The starting design was an 84-residue helical minibinder, lying with its first helix across a largely hydrophobic face of orotate phosphoribosyltransferase from an unclassified Bacteroidota organism. All the structures and binding outcomes here were computed, not measured.

Target sequence: MKTFESKLIVIAKSKQEIFTFLSDFRNFEKLMPKEVSKWSAQEGSCSFTISNMAELNMKFGDCVEFSNINIISSGRNPFNYNLKLNIIEIDSNSSQFSAIFEADLNPMIAMMASRPLTNFVDTLGDKLQEVLS

Starting design: DEEELLLELLAFIIIFMPEDEAELRKEIRKILKSGEANGAMMETVMAMVLAARKQGLPRFAQFVDVFEEEYEEVKKEKEKKKKQ

In silico complex, binder last:
Amino acid sequence: MKTFESKLIVIAKSKQEIFTFLSDFRNFEKLMPKEVSKWSAQEGSCSFTISNMAELNMKFGDCVEFSNINIISSGRNPFNYNLKLNIIEIDSNSSQFSAIFEADLNPMIAMMASRPLTNFVDTLGDKLQEVLS
Amino acid sequence: DEEELLLELLAFIIIFMPEDEAELRKEIRKILKSGEANGAMMETVMAMVLAARKQGLPRFAQFVDVFEEEYEEVKKEKEKKKKQ
């Protein structure tokens, strides 16, 4: 598994507010880049298309309430991956957020994907901050 | 099938690459000159990239053109070093 980590950001929301928002794939759609389409959310799972080319399917895995959300590839995907969301309380009205994308990619593909996937997880955090502000 | 999944993976990669050609060229060159880019792996990746050209999509075409150009430049640089 190759890892791609976001920068750390501060969100002016409690860990409970952030966790509750991220635990619903209907809310998660609001964090996705413009190239995402055909978003479909079910209880605990979702599917979507990137640029009408790549189909991704994922579901919630193991979570630590108000602290960690694990999202895993489920069903048909171009590769196996995990998206790990981390929430650390700063005080009652602010929290630190970061994301880690893990993917089962051969070394050369992982190198090609390094800049793209780092940008993806950074954008998730920036969008979350924007949406919750 | 495997070819469809590979194109989907490449589509994912291409979409999140820089849209600016100069920045795209810089990133691709970095990939091609990395220590993990051995000859067999580069040939596999080049074959994958060339297959994406058949899709005819503008974003794919840009990526493939730049990738092919940088691949040939890096290859020439290696051949010059051998002759020295």

The binder's first helix set Leu9, Phe12, Ile13 and Phe16 against the target's greasy side chains, while Glu4 and Glu8 paired with the target's Arg76. Its second and third helices covered a methionine-rich target helix bearing Met108, Met111 and Met112. A script chose the swaps, each time building on the running best.

The first mutant was E8Q+E36A. Glu8, on the binder's first helix, had touched the target's Ala54 and Pro78, hydrogen-bonded to the Glu55 backbone and formed a salt bridge with Arg76. The binder's Glu36 had leaned on target Met111. Against the starting design, the mutant tied on predicted affinity. Gln8 kept the packing but lost both polar links, and Ala36 met target Met108 instead. In this pairing, the salt bridge seemed dispensable.

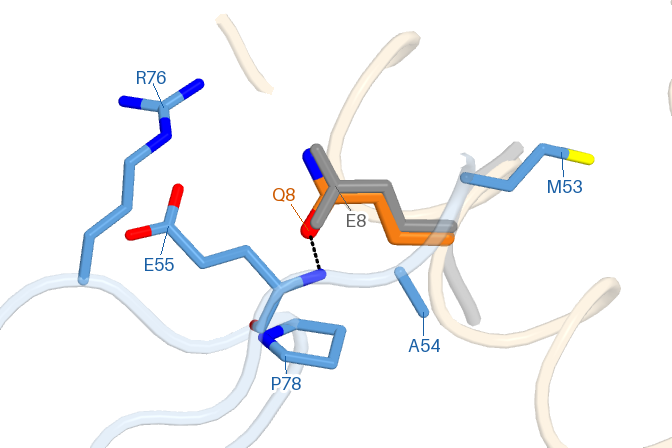
E8Q near target Ala54, Glu55, Arg76 and Pro78, with the old side chain gray, the new one orange and target residues blue. Dashes in these pictures mark polar contacts in a single prediction; a bond that most other predictions lack is treated as absent in the text.

In F16Y+F63W, the binder's Phe16 had rested on the target's Pro33, Pro116 and Phe120, while Phe63, on the fourth helix, had only grazed Met112. Affinity was estimated to be close to that of the running best. Tyr16 kept the ring's partners and added target Asn119, including a backbone hydrogen bond, and Trp63 settled on Met112. Both sites apparently had room for a larger aromatic.

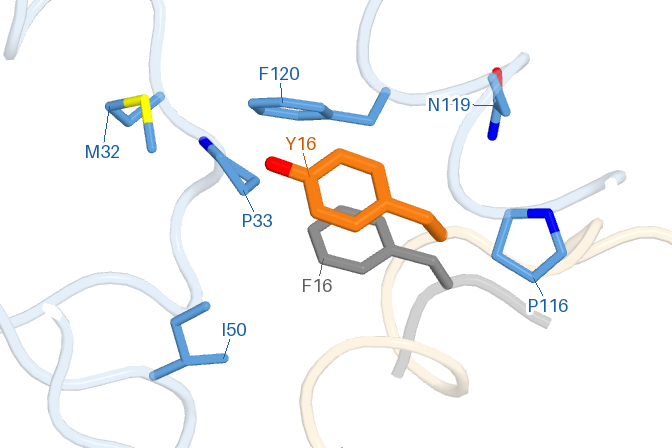
F16Y among target Pro33, Pro116, Asn119 and Phe120.

E36T altered the second-helix glutamate that lay against the target's Met111. The computed verdict was unchanged binding. Thr36 touched the same methionine, suggesting that the charge here mattered little.

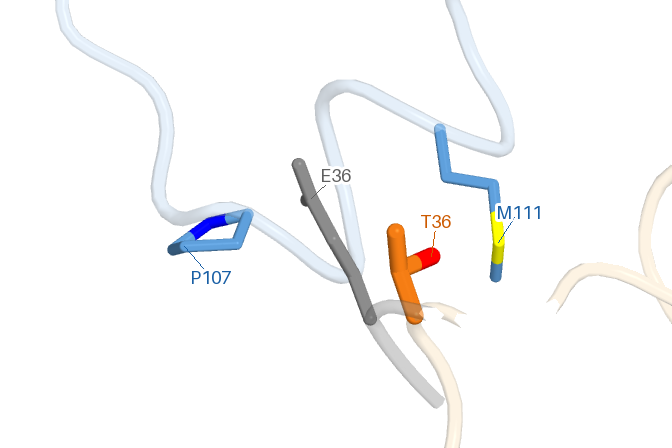
E36T beside target Pro107 and Met111.

I31Y replaced a second-helix isoleucine that sat on the target's Met108 and Met112. My guess from the models was that binding stayed the same. Tyr31 reached target Met111 too. Flexible methionines can mold around a ring, which may explain the tolerance, but the wider coverage brought no clear benefit.

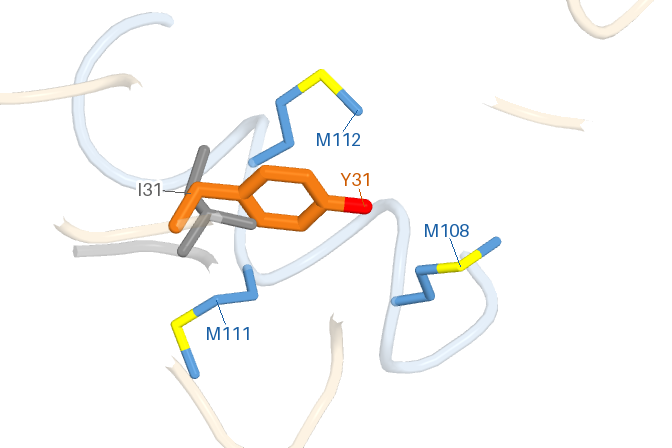
I31Y against target Met108, Met111 and Met112.

E8Y+Q55W put aromatics in place of Glu8, with its polar links to the target's Glu55 and Arg76, and third-helix Gln55, which had just brushed target Met53. Predicted binding afterward was weaker. The mutant found no reliable placement, leaving no contacts to interpret and no way to divide the blame.

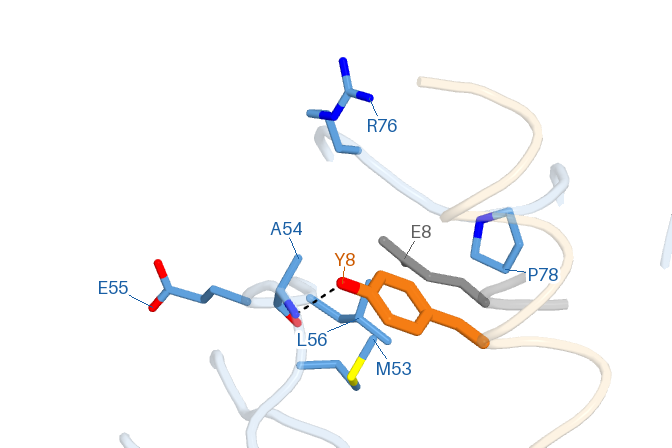
E8Y near target Ala54, Glu55, Arg76 and Pro78.

I15V+P18A trimmed two side chains. The binder's Ile15 had touched the target's Glu35, Ile50 and Ser51, and Pro18, in the loop after the first helix, had skimmed Arg115. In the models, this mutant performed far worse than the running best and could not be positioned with confidence. Valine may have fallen short of the surface, or the loop may have needed proline's rigidity.

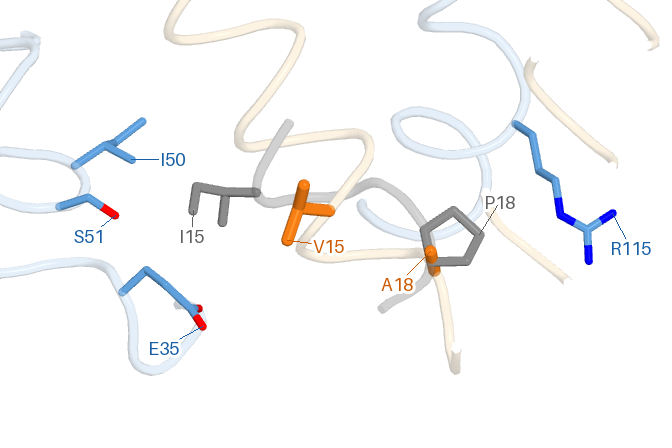
I15V and P18A with target Glu35, Ile50, Ser51 and Arg115.

F16V exchanged the first-helix ring that lay among the target's Pro33, Pro116 and Phe120. Against the running best, it lost on predicted affinity, and no trustworthy pose emerged. Since tyrosine had been tolerated, the site probably wanted a broad aromatic face. Prolines pack well against rings, and valine is much too small to stand in for one.

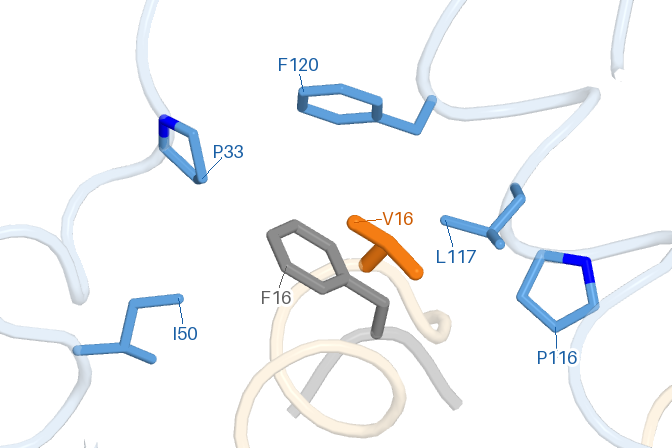
F16V near target Pro33, Pro116 and Phe120.

M17I changed the loop residue just past the first helix, which had touched the target's Pro116. Affinity was estimated to be lower than that of the running best. The binding pose was uncertain, so contacts offered no explanation. Isoleucine branches right next to the backbone, which might have been awkward where the chain turns.

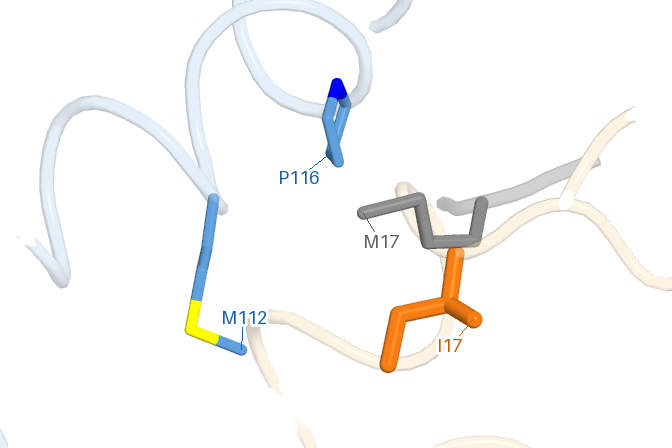
M17I near target Met112 and Pro116, with the mutant laid onto the earlier design's pose.

F12M swapped a ring in the middle of the binder's first helix, where it had met the target's Ile50, Phe79 and Leu117. The predicted verdict was unchanged binding. Met12 kept Ile50 and Phe79, gave up Leu117 and picked up target Ala54 and Leu56. A long, pliable hydrophobic chain could apparently fill this site in its own way.

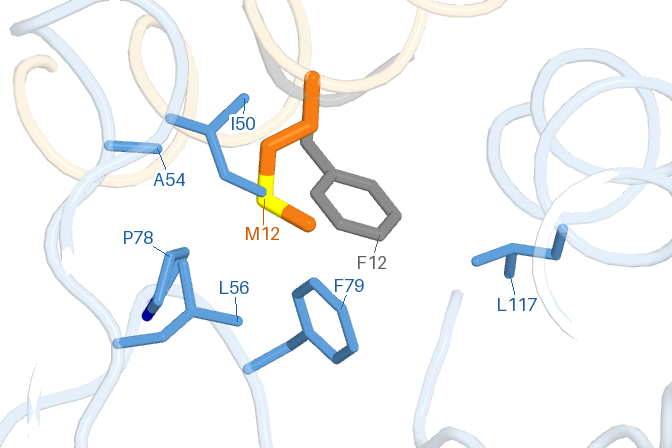
F12M among target Ile50, Ala54, Leu56, Phe79 and Leu117.

L57A shortened a leucine in the loop between the binder's third and fourth helices, where it had rested on the target's Met53. The models suggested that it strengthened binding, and it became the running best. Ala57 had no lasting contact with the target. Elsewhere, binder Phe12 gained target Leu56 and Phe120, and binder Ile13 gained Pro116, although Glu4 lost its salt bridge to target Arg76. Removing bulk at the edge may have let the first helix seat better.

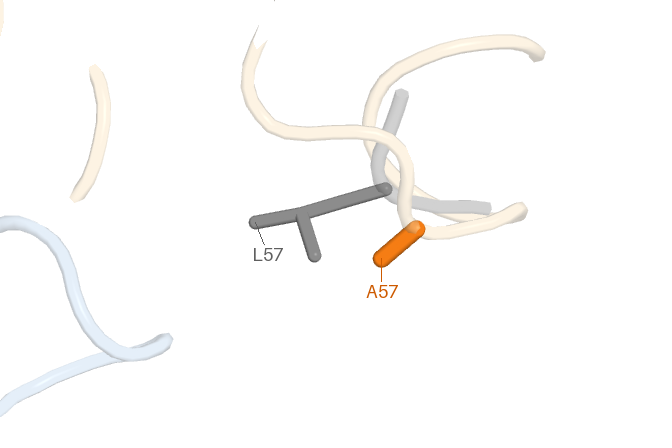
L57A, with the old binder laid onto the new pose and no target residue close enough to draw.

On that background, V45A shrank a third-helix valine that touched the target's Met108, Met111 and Met112. Modelled binding after the swap was weaker. Ala45 reached only Met108, and the binder's Phe12 and Ile13 slipped off target Phe120 and Pro116, respectively. Valine's methyl groups probably helped brace the binder against the methionine patch.

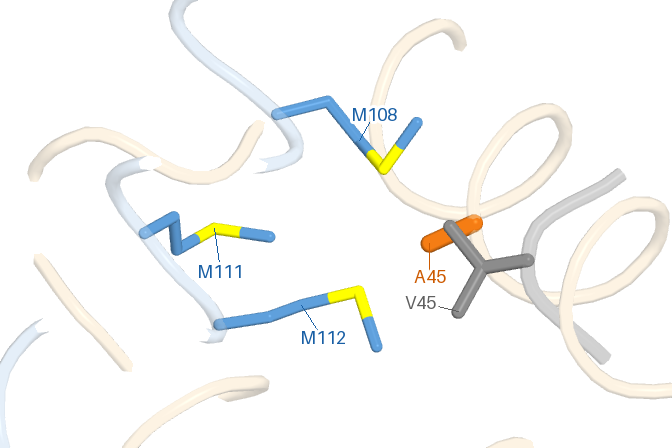
V45A facing target Met108, Met111 and Met112.

E8M removed the binder carboxylate that engaged the target's Arg76 and the Glu55 backbone. The mutant was predicted to perform far worse than the running best. Met8 lost both links and lay against target Leu56 and Phe79, the very residues that binder Phe12 now stopped touching. Glutamine had lost the same links without evident cost, so the likelier problem was a greasy side chain intruding on Phe12's site.

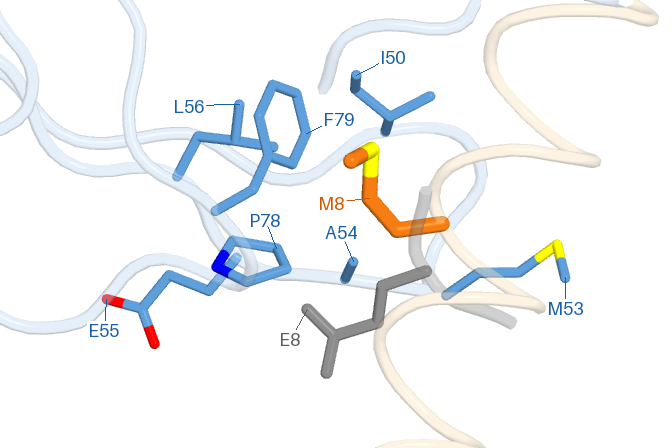
E8M near target Ala54, Glu55, Leu56, Pro78 and Phe79.

I13L rearranged a first-helix side chain that lay against the target's Ile109, Ala113, Pro116 and Leu117. It won on predicted affinity by a wide margin and became the running best, carrying L57A with it. Leu13 kept those partners and added target Met112. That modest change hardly accounts for so large a gain. Leucine branches farther from the backbone and favors helices more than isoleucine does, so better fit and a steadier helix may both have contributed.

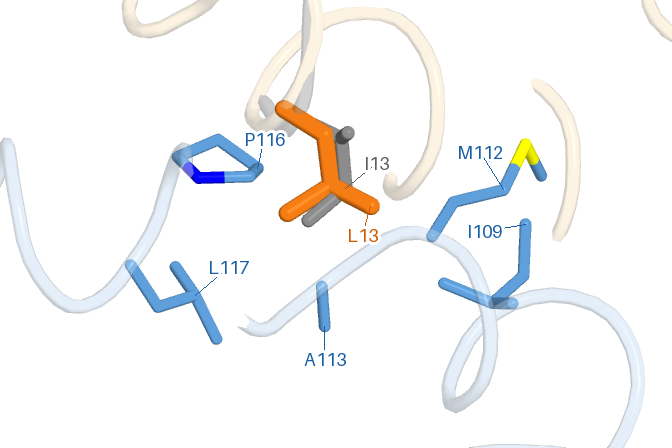
I13L against target Ile109, Met112, Ala113, Pro116 and Leu117.

F12L+F60Y came next. The binder's Phe12 was by now nestled among the target's Ile50, Leu56, Phe79, Leu117 and Phe120, while fourth-helix Phe60 touched Ser51. Affinity was estimated to be far below that of the running best, with no dependable model of the complex. Leucine may have lacked the reach of phenylalanine or methionine, but the new hydroxyl on Tyr60 could also have been responsible.

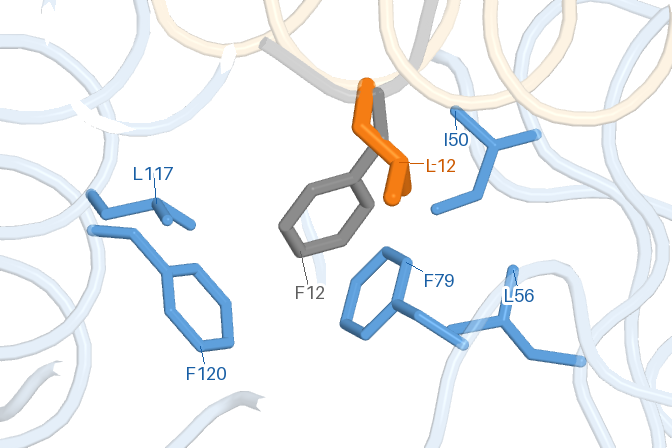
F12L among target Ile50, Leu56, Phe79, Leu117 and Phe120.

E8Y+K54T again replaced Glu8, the partner of the target's Glu55 and Arg76, this time alongside third-helix Lys54, which had no persistent target contact. The computed verdict was sharply reduced binding. Tyr8 kept the hydrogen bond to the Glu55 backbone but lost the salt bridge and spread onto target Leu56 and Phe79, while Thr54 stayed clear of the target. The binder shifted, and its Leu9 left target Phe79 and Leu105. This resembled the intrusion by Met8, though K54T was never tested alone.

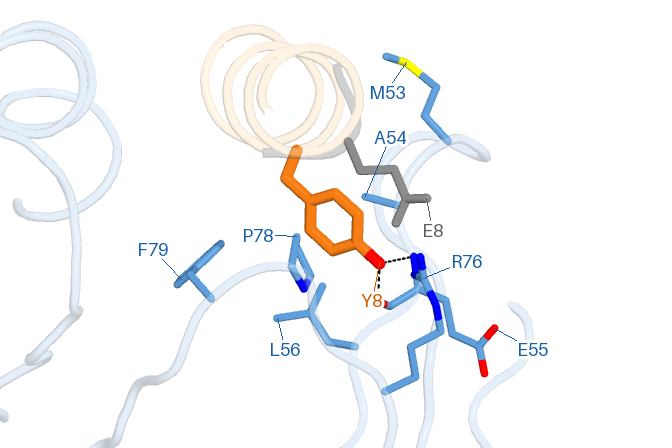
E8Y near target Glu55, Leu56, Arg76, Pro78 and Phe79.

V45S put a hydroxyl where the binder's valine met the target's Met108, Met111 and Met112. My reading of the models was that it greatly weakened binding. Ser45 touched only Met108, and binder Leu13 lost target Ile109. Serine is short, like alanine, and its polar tip was probably an added liability among the methionines.

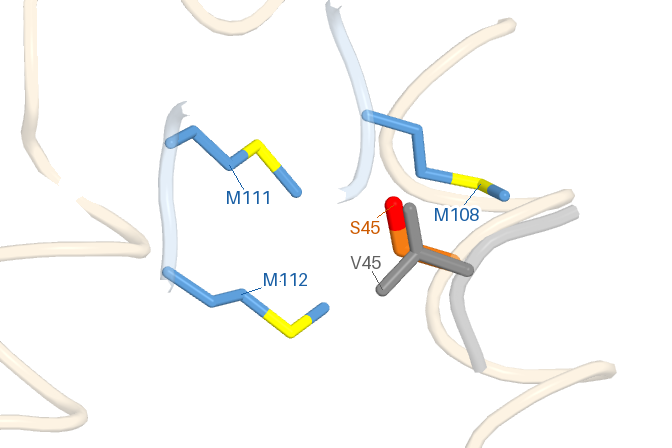
V45S facing target Met108, Met111 and Met112.

L5Y+V45F enlarged both Leu5, which touched the target's Pro78 from the start of the binder's first helix, and Val45, on the target's methionine patch. Binding was predicted to be weaker. Tyr5 added target Arg76, Phe45 kept the valine's methionine partners, and binder Glu4 regained its salt bridge. These contacts did not explain the decline. Crowding was possible, but either swap could have caused it.

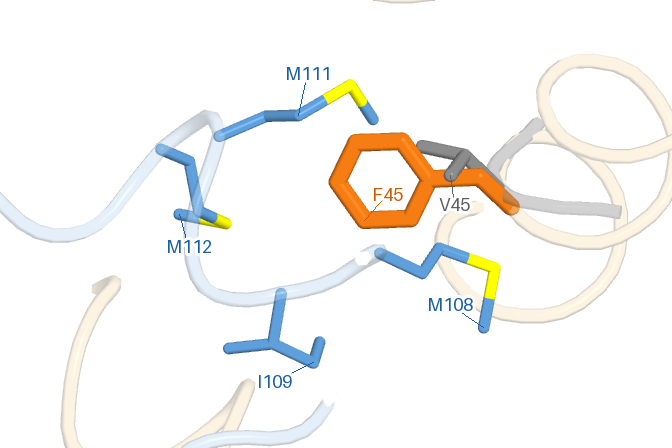
V45F against target Met108, Ile109, Met111 and Met112.

In G35M+Q55S, the binder's second-helix Gly35 had made no regular contact with the target. Its Gln55 had touched target Ser51 and Met53 and hydrogen-bonded to the Ser51 backbone. The mutant was predicted to perform better than the running best and took its place. Met35 lay on target Met111 and Met112, while binder Met41 and Met42 drew away from Met111. Ser55 kept only Met53, which binder Phe60 now touched as well. Replacing glycine may have firmed up the helix and improved packing, though neither swap was isolated.

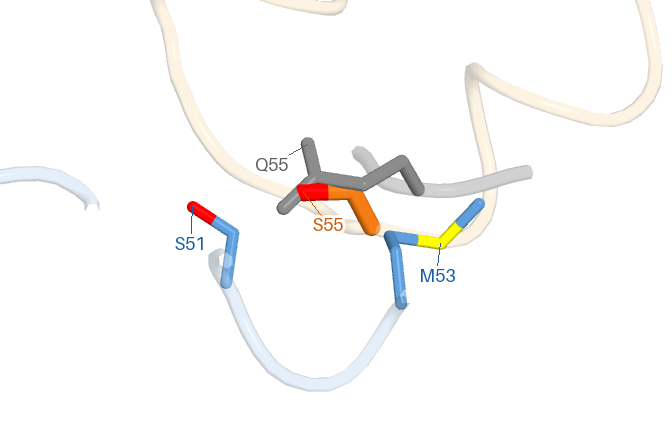
Q55S beside target Ser51 and Met53.

M17F placed a ring at the binder loop position that touched the target's Pro116. Against the running best, it tied on predicted affinity and was not kept. Phe17 rested on the same proline. Bulk was apparently acceptable here, consistent with isoleucine's trouble having come from its branching.

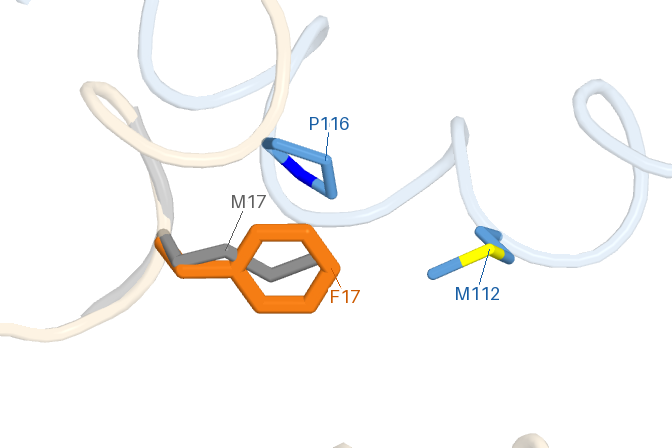
M17F near target Met112 and Pro116.

The best design overall carried I13L+G35M+Q55S+L57A. It was predicted to bind far better than the starting design, with a confidently modelled interface.

Final design: DEEELLLELLAFLIIFMPEDEAELRKEIRKILKSMEANGAMMETVMAMVLAARKSGAPRFAQFVDVFEEEYEEVKKEKEKKKKQ

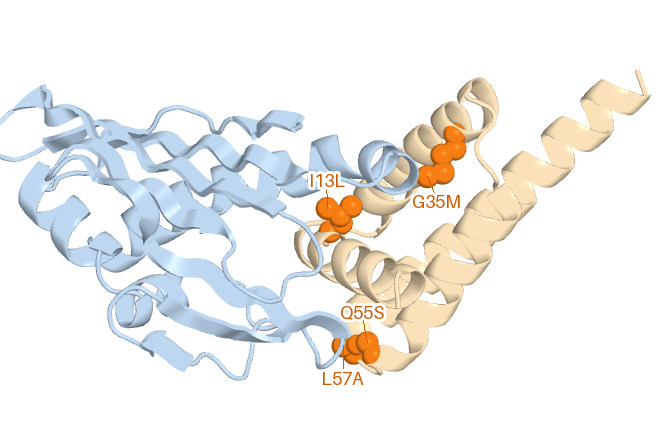
The final complex, with the target pale blue, the binder pale orange and the side chains that differ from the start as orange spheres.

For this target, the predictions favored a well-fitted hydrophobic stripe along the binder's first helix. Position 12 needed a large nonpolar side chain, phenylalanine or methionine, near the target's Ile50, Leu56 and Phe79. Position 13 strongly preferred leucine to isoleucine against target Ile109, Met112 and Pro116, and position 16 wanted an aromatic between target Pro33, Pro116 and Phe120. Just beyond the helix, position 17 accepted methionine or phenylalanine.

On the target's methionine patch, the models favored valine at binder position 45 and, as part of a paired swap, methionine at 35, while 31 and 36 were forgiving. Near target Met53, they favored a small alanine at binder position 57, with serine at 55 in the best design. Binder position 8 fared best with glutamate or glutamine, even though its salt bridge seemed optional.

The predictions argued against large hydrophobic side chains at binder position 8, valine at 16, isoleucine at 17, small or polar residues at 45, and trimming Ile15 and Pro18 together. Extra contacts alone often brought no predicted gain, and the largest step forward came from a side chain of the same size and a different shape.